Designing a minibinder against the toxin CcdB

Target, CcdB from Burkholderiales: MARFDIFANPFAAERVHTPFVLDVQNDHLGPLATRIVIPLRAPGSYGRQATGLNPLLDVNGMAVVLDTAALAPVPASLLKQPVCRADTRRDDVLDALDTLFGSY

Starting binder, 82 residues: SEVIVIIRNAIALLRRMLERTDDEEIKEVLREIIRYLEEILEVVEERGELSEEEARDTLRDVRAGMHYVFRTVARILERRNQ

Modelled complex:
Amino acid sequence: MARFDIFANPFAAERVHTPFVLDVQNDHLGPLATRIVIPLRAPGSYGRQATGLNPLLDVNGMAVVLDTAALAPVPASLLKQPVCRADTRRDDVLDALDTLFGSY
Amino acid sequence: SEVIVIIRNAIALLRRMLERTDDEEIKEVLREIIRYLEEILEVVEERGELSEEEARDTLRDVRAGMHYVFRTVARILERRNQ
Repeated sequence: MARFDIFANPFAAERVHTPFVLDVQNDHLGPLATRIVIPLRAPGSYGRQATGLNPLLDVNGMAVVLDTAALAPVPASLLKQPVCRADTRRDDVLDALDTLFGSY
Repeated sequence: SEVIVIIRNAIALLRRMLERTDDEEIKEVLREIIRYLEEILEVVEERGELSEEEARDTLRDVRAGMHYVFRTVARILERRNQ
């Protein structure tokens, strides 16, 4: 498991609105027991997107919204088989986090 | 190092909040994020040295933890007013 891996949402009850989660935990700290993830929302489940904060991503042809402000910790043990990666969008993801935190 | 000080200060803040609340749901959130920040601190202290980019990424992690705990505490308190 690595930063920018995308997983199916491990919580089945949430999957209609939140089909996936994006791992944003940096790798240089080694294997932590907890990973910070950002929910990836089905577009019909998300209201108004803010420029820079909530970019659209693609998960195997499905458009999803990065719900950056809803980031949350999950046990690393729940994140087993990534469905794809967001490596090519790393700058957009990091910019969204910086936007959320009032960037340095 | 400046990163270590920031992490230690964040942990100290959350520990003070933990001591002052009697809400078990809030306590559990605080404990969860204290544990997370302590794990980060241990790695950073063991390293001794971080590049500028690694320090920036580490601070993003710390801010994510702090953002989550404050958002969750706010949600719990809002629920209590309903």

The binder meets the target with its second and third helices. The site includes a target loop running through Gln25, Asn26, His28 and Leu29, strand residues Thr34 and Ile36, the stretch from Ala69 to Pro73, and a helix bearing Leu100 and Phe101. All structures and binding outcomes here come from computation, not measurement.

Each mutant is built on and compared with the baseline, the best design so far. Substitutions are always in the binder and come in pairs, so an outcome belongs to both.

1. With glutamate 32 to tyrosine and histidine 67 to phenylalanine, does the binder attach better? Prediction: yes, it does. Tyr32 rests on target Pro73, which glutamate only grazed. Phe67 gives up histidine's hydrogen bond to the target's Ala69 backbone but packs against Ala69, Leu71, Leu100 and Phe101. Both rings plausibly suit these nonpolar surfaces. Both substitutions enter the baseline.

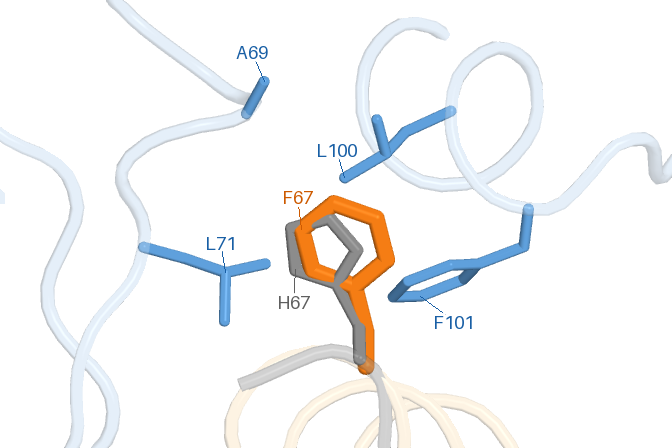
Histidine 67 to phenylalanine, with the old side chain gray, the new one orange, and target Ala69, Leu71, Leu100 and Phe101 blue. Dashes in these pictures mark polar contacts in a single prediction; the text follows the consensus of the predictions, so the two can differ.

2. Phenylalanine 67 to leucine with tyrosine 68 to leucine: gain, loss or wash? Prediction: a large loss. In the baseline, Phe67 covers the target's Leu71 patch and Tyr68 lies on target Ala72 and Pro73. The mutant cannot be placed reliably, but leucines may be too small to replace these broad rings.

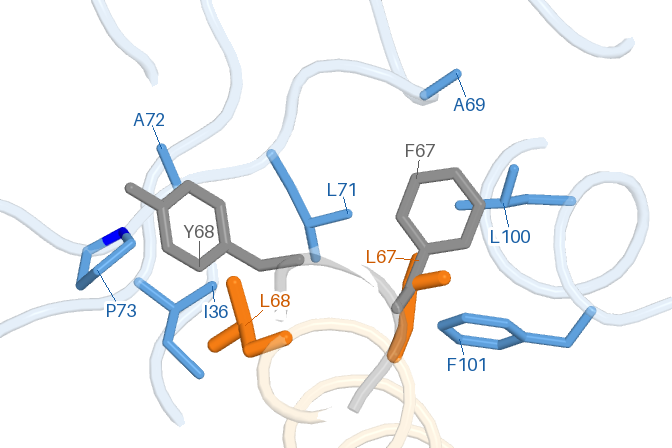
Phenylalanine 67 and tyrosine 68 to leucine, near target Leu71, Pro73 and Phe101.

3. What follows for binding from glutamate 39 to methionine and isoleucine 40 to phenylalanine? Prediction: decline. Glu39 packed on target Leu32 and hydrogen-bonded to the Ala33 backbone, whereas methionine only brushes the surface. Phe40 reaches target Leu32 as well as Leu29, which apparently does not compensate.

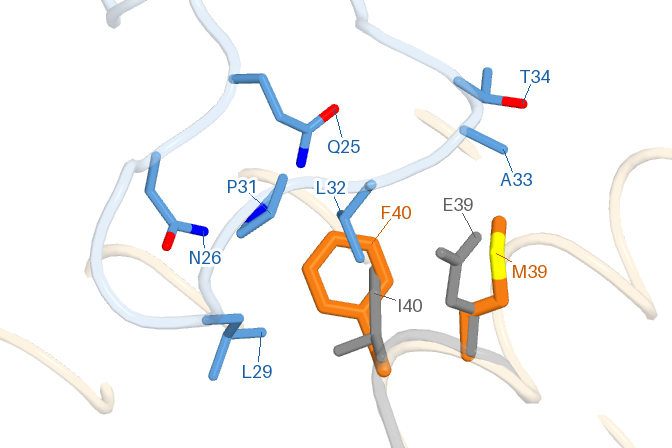
Glutamate 39 to methionine and isoleucine 40 to phenylalanine, near target Leu29, Leu32 and Ala33.

4. Do tyrosine 32 to glutamate and aspartate 61 to glutamate compromise binding? Prediction: yes, severely. Position 32 loses most of its contact with target Pro73. The longer Glu61 trades aspartate's hydrogen bonds to target Gln25 and Asn26 for packing and a bond to the Asn26 backbone. Binder Ala64 also leaves target Ile36, suggesting a disturbed fit.

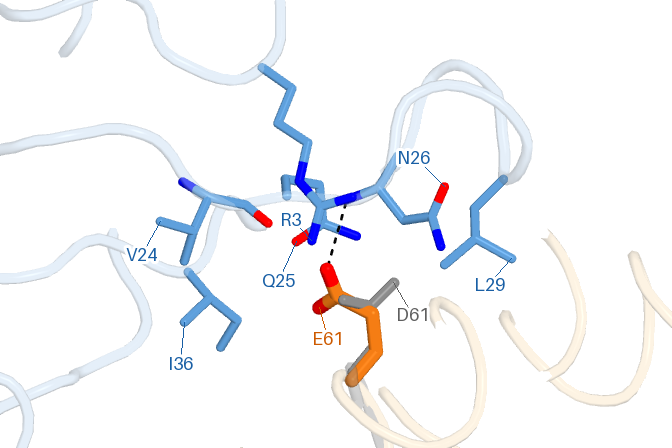
Aspartate 61 to glutamate, near target Gln25, Asn26 and Leu29.

5. Does the binder hold on better after arginine 60 to lysine and arginine 71 to lysine? Prediction: no, far less well. Lys60 keeps the salt bridge to target Asp98 and Lys71 the hydrogen bond to the Ala69 backbone, but packing on target Leu94 and Ala70 disappears. Binder Asp57 also loses its salt bridge to target Arg3. Charge is conserved, so side-chain shape probably matters.

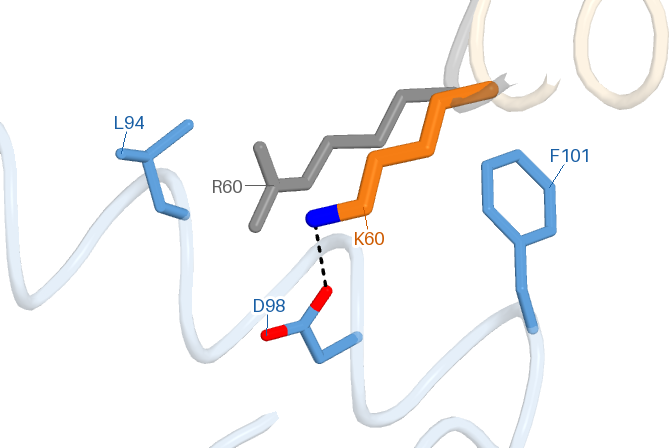
Arginine 60 to lysine, near target Leu94, Asp98 and Phe101.

6. Is tyrosine 36 to isoleucine with arginine 75 to glutamate a gain, a loss or a wash? Prediction: a heavy loss. No dependable complex emerges. Tyr36 had packed on target Thr34 and Ile36, while Arg75 had no lasting contact. The missing ring is the likelier cause, though the charge reversal could contribute.

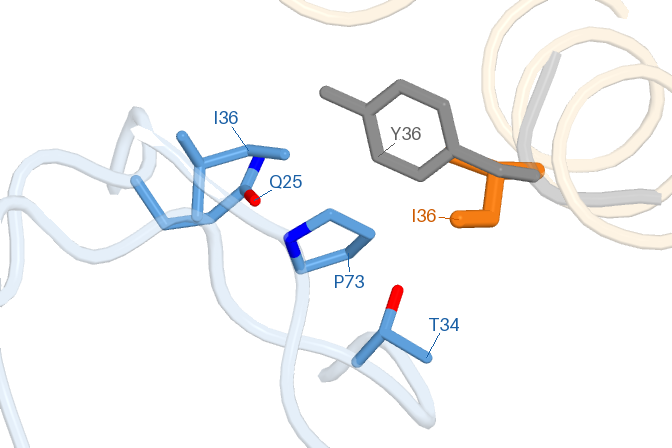
Tyrosine 36 to isoleucine, near target Gln25, Thr34 and Ile36.

7. What verdict describes binding after aspartate 57 to threonine and arginine 60 to aspartate? Prediction: decline. The salt bridges to target Arg3 and Asp98 both go, although Thr57 hydrogen-bonds to target Asn26 and His28. Asp60 makes only glancing contacts, and its charge seems ill suited to a spot near target Asp98 and Phe101.

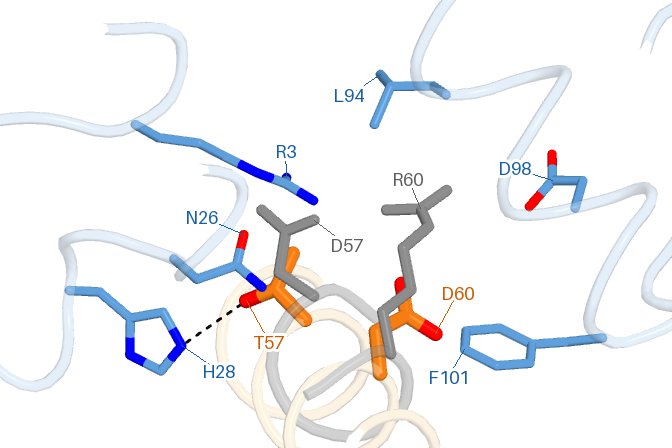
Aspartate 57 to threonine and arginine 60 to aspartate, near target Arg3, Asn26 and Asp98.

8. Is binding compromised by arginine 47 to glutamine and arginine 63 to lysine? Prediction: no, it is strengthened. Gln47 keeps the hydrogen bond to the target's His28 backbone, and Lys63 still packs on target Phe101 and bonds to Ser103. Binder Glu39 and Glu54 actually lose contacts, so the interface does not explain the gain. Both substitutions join the baseline.

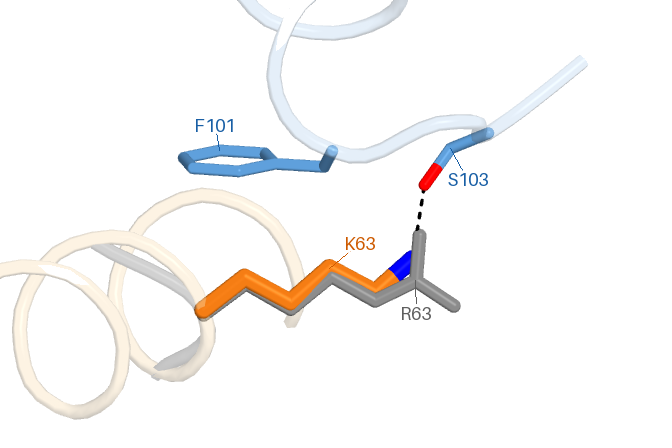
Arginine 63 to lysine, near target Phe101 and Ser103.

9. Do valine 43 to methionine and threonine 58 to arginine improve attachment? Prediction: no, it becomes much poorer. Val43 had packed on target Leu29, and Thr58 had hydrogen-bonded to His28. The mutant's position on the target is uncertain, but two long side chains may crowd this loop.

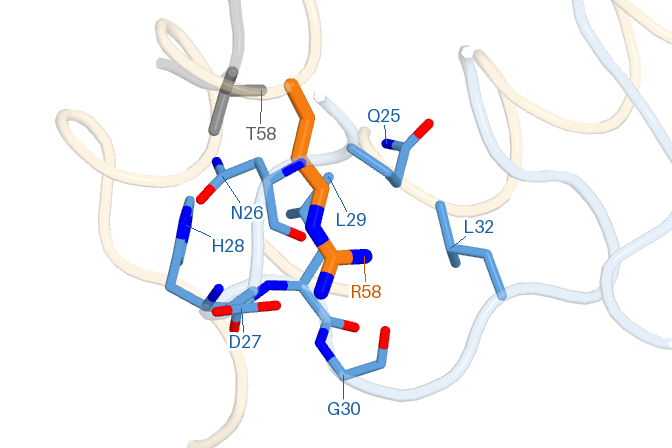
Threonine 58 to arginine, overlaid on the earlier design's pose, near target His28 and Leu29.

10. Gain, loss or wash for glutamate 53 to isoleucine and arginine 71 to leucine? Prediction: loss. Ile53 cannot keep glutamate's salt bridge to target Arg90. Arg71 hydrogen-bonded to the backbone of target Ala69 and Leu71, whereas leucine has no side-chain donor and only skims Ala69. Either lost polar contact could be responsible.

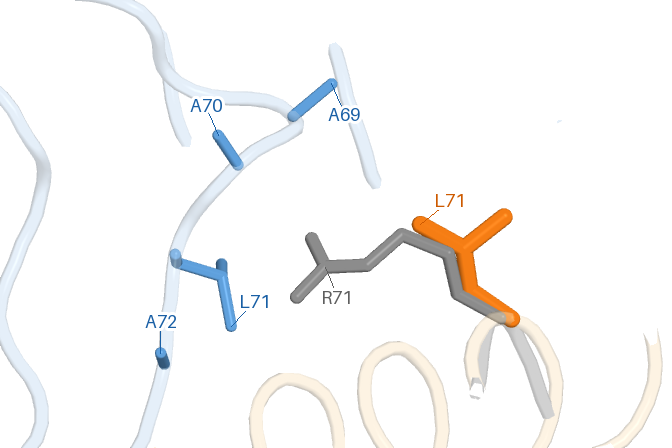
Arginine 71 to leucine, near target Ala69, Ala70 and Leu71.

11. How does binding respond to arginine 56 to asparagine and threonine 58 to valine? Prediction: decline. Neither residue at 56 holds a steady target contact. Valine matches threonine's size but lacks its hydroxyl, and exchanges the hydrogen bond to target His28 for packing on Leu29. That bond appears to be worth more.

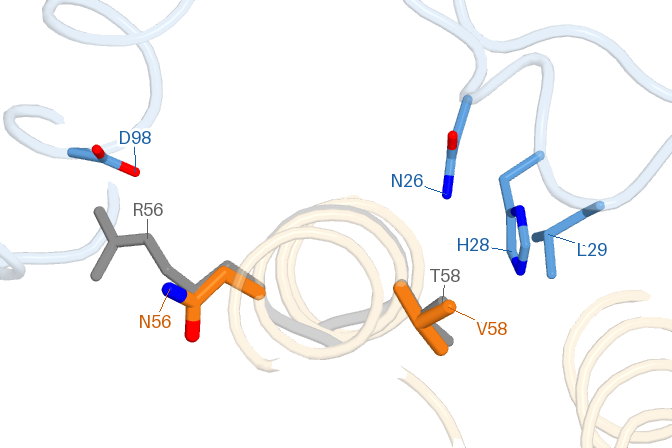
Arginine 56 to asparagine and threonine 58 to valine, near target His28 and Leu29.

12. Do glutamate 54 to glutamine and aspartate 57 to serine weaken binding? Prediction: yes, greatly. Gln54 adds a hydrogen bond to target His28, and Ser57 bonds to target Arg3 and Asn26, but the Arg3 salt bridge is gone. Removing two negative charges near the target's arginines may cost more than the new bonds return.

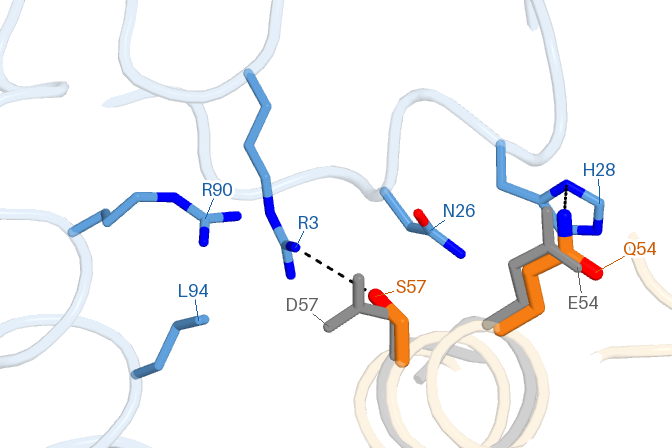
Glutamate 54 to glutamine and aspartate 57 to serine, near target Arg3, Asn26 and His28.

13. Is attachment better with alanine 64 to leucine and phenylalanine 67 to tyrosine? Prediction: no, it is far worse. Leu64 extends alanine's contacts to target Leu97 and Phe101, and Tyr67 keeps the ring's packing while bonding to the target's Ala69 backbone. These added contacts do not account for the drop. Overfilling a snug patch is one possibility.

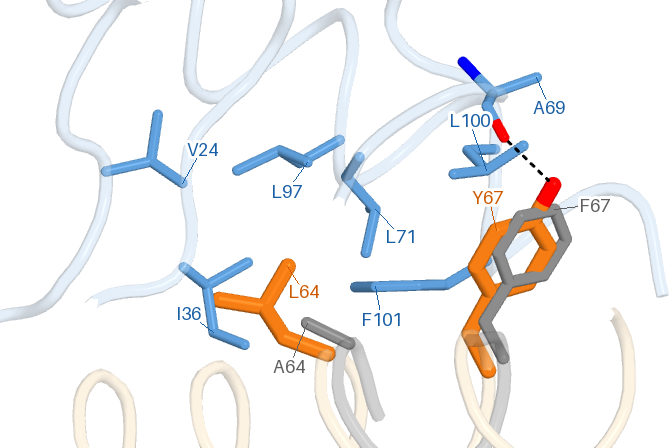
Alanine 64 to leucine and phenylalanine 67 to tyrosine, near target Ala69, Leu71, Leu97 and Phe101.

14. Tyrosine 32 to lysine with aspartate 57 to glutamate: gain, loss or wash? Prediction: loss. Lys32 still touches target Pro73, and Glu57 forms a salt bridge to target Arg90 as well as Arg3. The contacts leave the result unexplained, though a flexible lysine may cover proline less well than a ring.

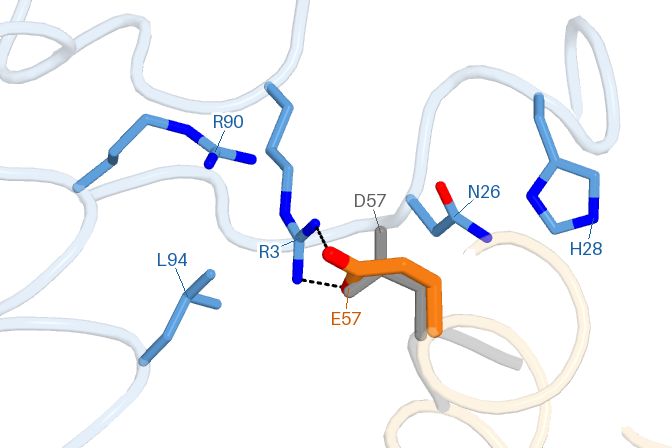
Aspartate 57 to glutamate, near target Arg3, Asn26 and Arg90.

15. What word sums up binding with tyrosine 36 to threonine and isoleucine 40 to tyrosine? Prediction: decline, and a steep one. The short Thr36 loses target Ile36 and scarcely reaches Thr34, and binder Ala64 also comes off target Ile36. Tyr40 adds a hydrogen bond to target Gln25 and packing on Leu32, but a ring here seems unable to replace the one at 36.

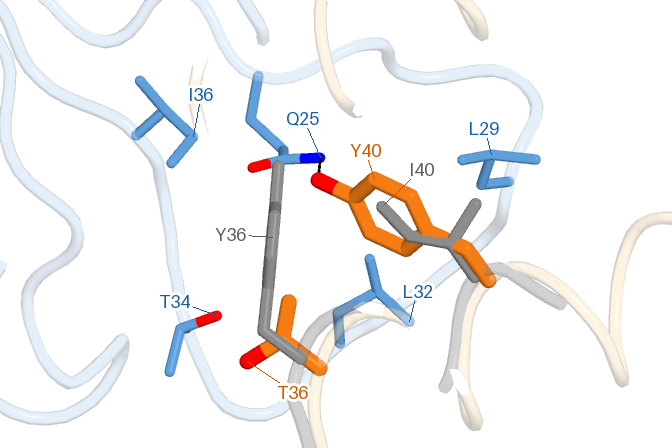
Tyrosine 36 to threonine and isoleucine 40 to tyrosine, near target Gln25, Thr34 and Ile36.

16. Does binding suffer from phenylalanine 67 to glutamate and arginine 71 to lysine? Prediction: yes, badly. Glu67 loses the ring's packing and only grazes target Leu100, Phe101 and Tyr104, as might be expected of a charge facing a greasy patch. Lys71 keeps the bond to the target's Ala69 backbone but loses Ala70 and Leu71.

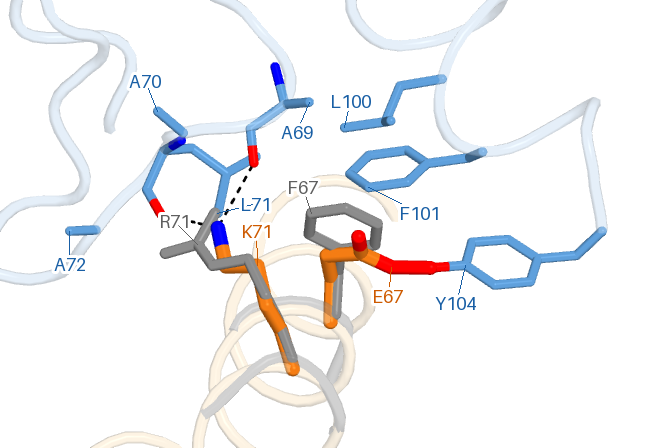
Phenylalanine 67 to glutamate and arginine 71 to lysine, near target Ala69, Leu71, Leu100 and Phe101.

17. Does the binder attach better after glutamate 39 to phenylalanine and aspartate 61 to asparagine? Prediction: no, less well. Phe39 packs on target Leu32, which glutamate only brushes in this baseline. Asn61 retains the hydrogen bond to target Gln25 and adds one to the Asn26 backbone. The contacts offer no clear cause, though both substitutions remove a negative charge.

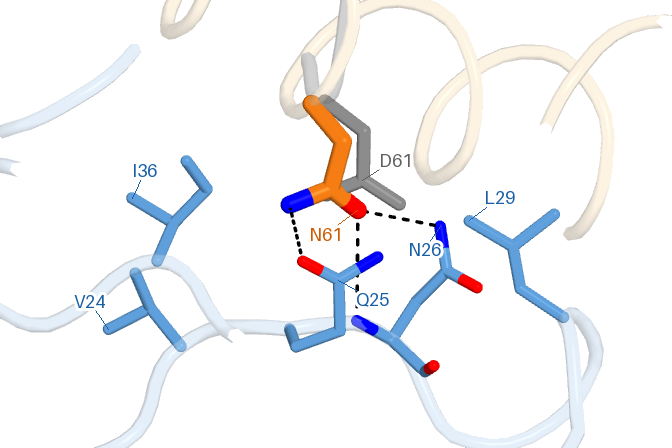
Aspartate 61 to asparagine, near target Gln25, Asn26 and Leu29.

18. Is valine 43 to alanine with arginine 60 to phenylalanine a gain, a loss or a wash? Prediction: gain. Ala43 still touches target Leu29. Phe60 gives up the salt bridge to target Asp98 and packs on Leu97 and Phe101, also removing a positive charge near target Arg3. Nonpolar packing probably serves this spot better. Binder Glu39 regains its bond to the target's Ala33 backbone, while Asp57 loses its salt bridge. Both substitutions pass into the baseline.

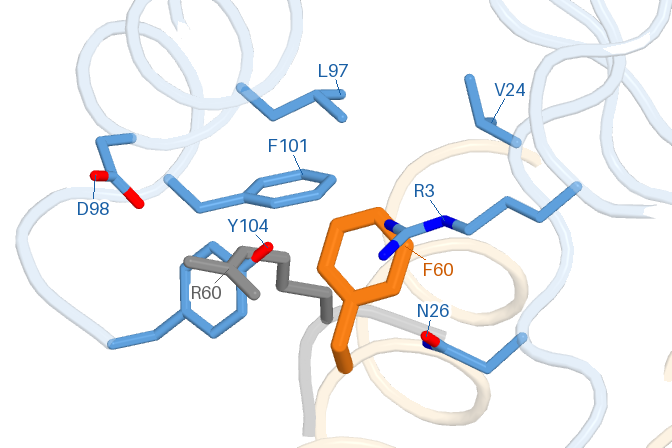
Arginine 60 to phenylalanine, near target Arg3, Leu97, Asp98 and Phe101.

19. What do isoleucine 40 to phenylalanine and glycine 65 to leucine do to binding? Prediction: decline, by a wide margin. Phe40 packs on target Leu29 and Leu32, which isoleucine only skims, and Leu65 reaches target Ile36 and Pro73, where glycine had no steady contact. Binder Tyr36, however, loses target Ile36, suggesting that the added bulk displaces it.

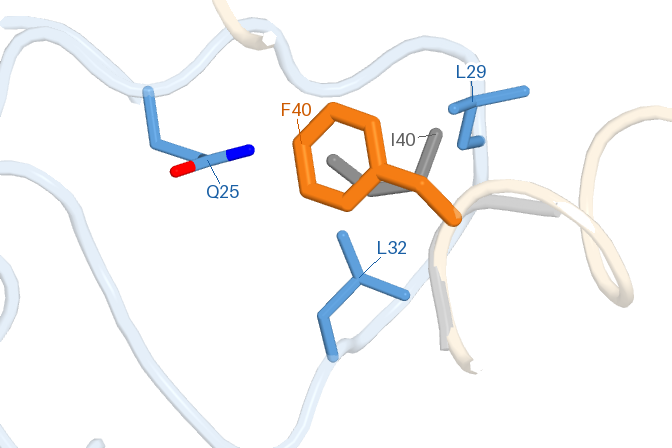
Isoleucine 40 to phenylalanine, near target Gln25, Leu29 and Leu32.

The best design is mutant 18, which carries Tyr32, Ala43, Gln47, Phe60, Lys63 and Phe67. Its interface is modelled with confidence, and it is predicted to bind far better than the starting binder.

Final binder: SEVIVIIRNAIALLRRMLERTDDEEIKEVLRYIIRYLEEILEAVEEQGELSEEEARDTLFDVKAGMFYVFRTVARILERRNQ

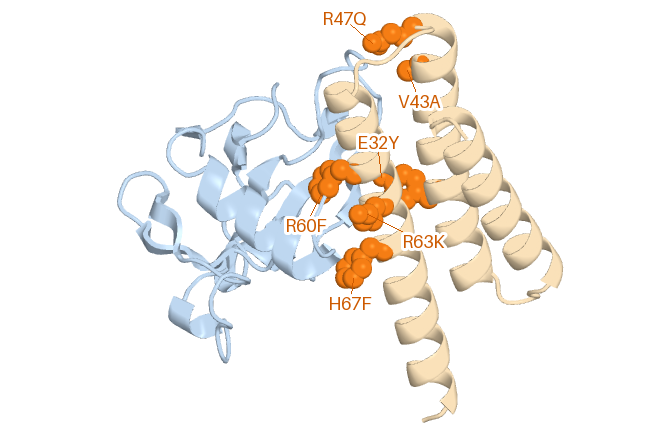
The final complex, with the target pale blue, the binder pale orange and side chains that differ from the start as orange spheres.

Although no substitution is tested alone, the predictions favor aromatic rings on the target's nonpolar surfaces. Binder Phe60 and Phe67 cover the patch formed by target Leu71, Leu97, Leu100 and Phe101. Binder Tyr32 and Tyr68 lie against target Pro73, and Tyr36 against target Thr34 and Ile36.

Along the target loop from Gln25 to His28, they favor compact polar side chains, namely Asp57, Thr58 and Asp61, with Glu54 alongside. Target backbone is best met by Glu39 at Ala33 and by Arg71 at Ala69 and Leu71.

They disfavor extra bulk at binder positions 40, 43, 58, 64 and 65, loss of the rings at 36 and 67, and lysine or leucine at 71. Added contacts alone are a poor guide, since several mutants gain them and are still predicted to bind less well.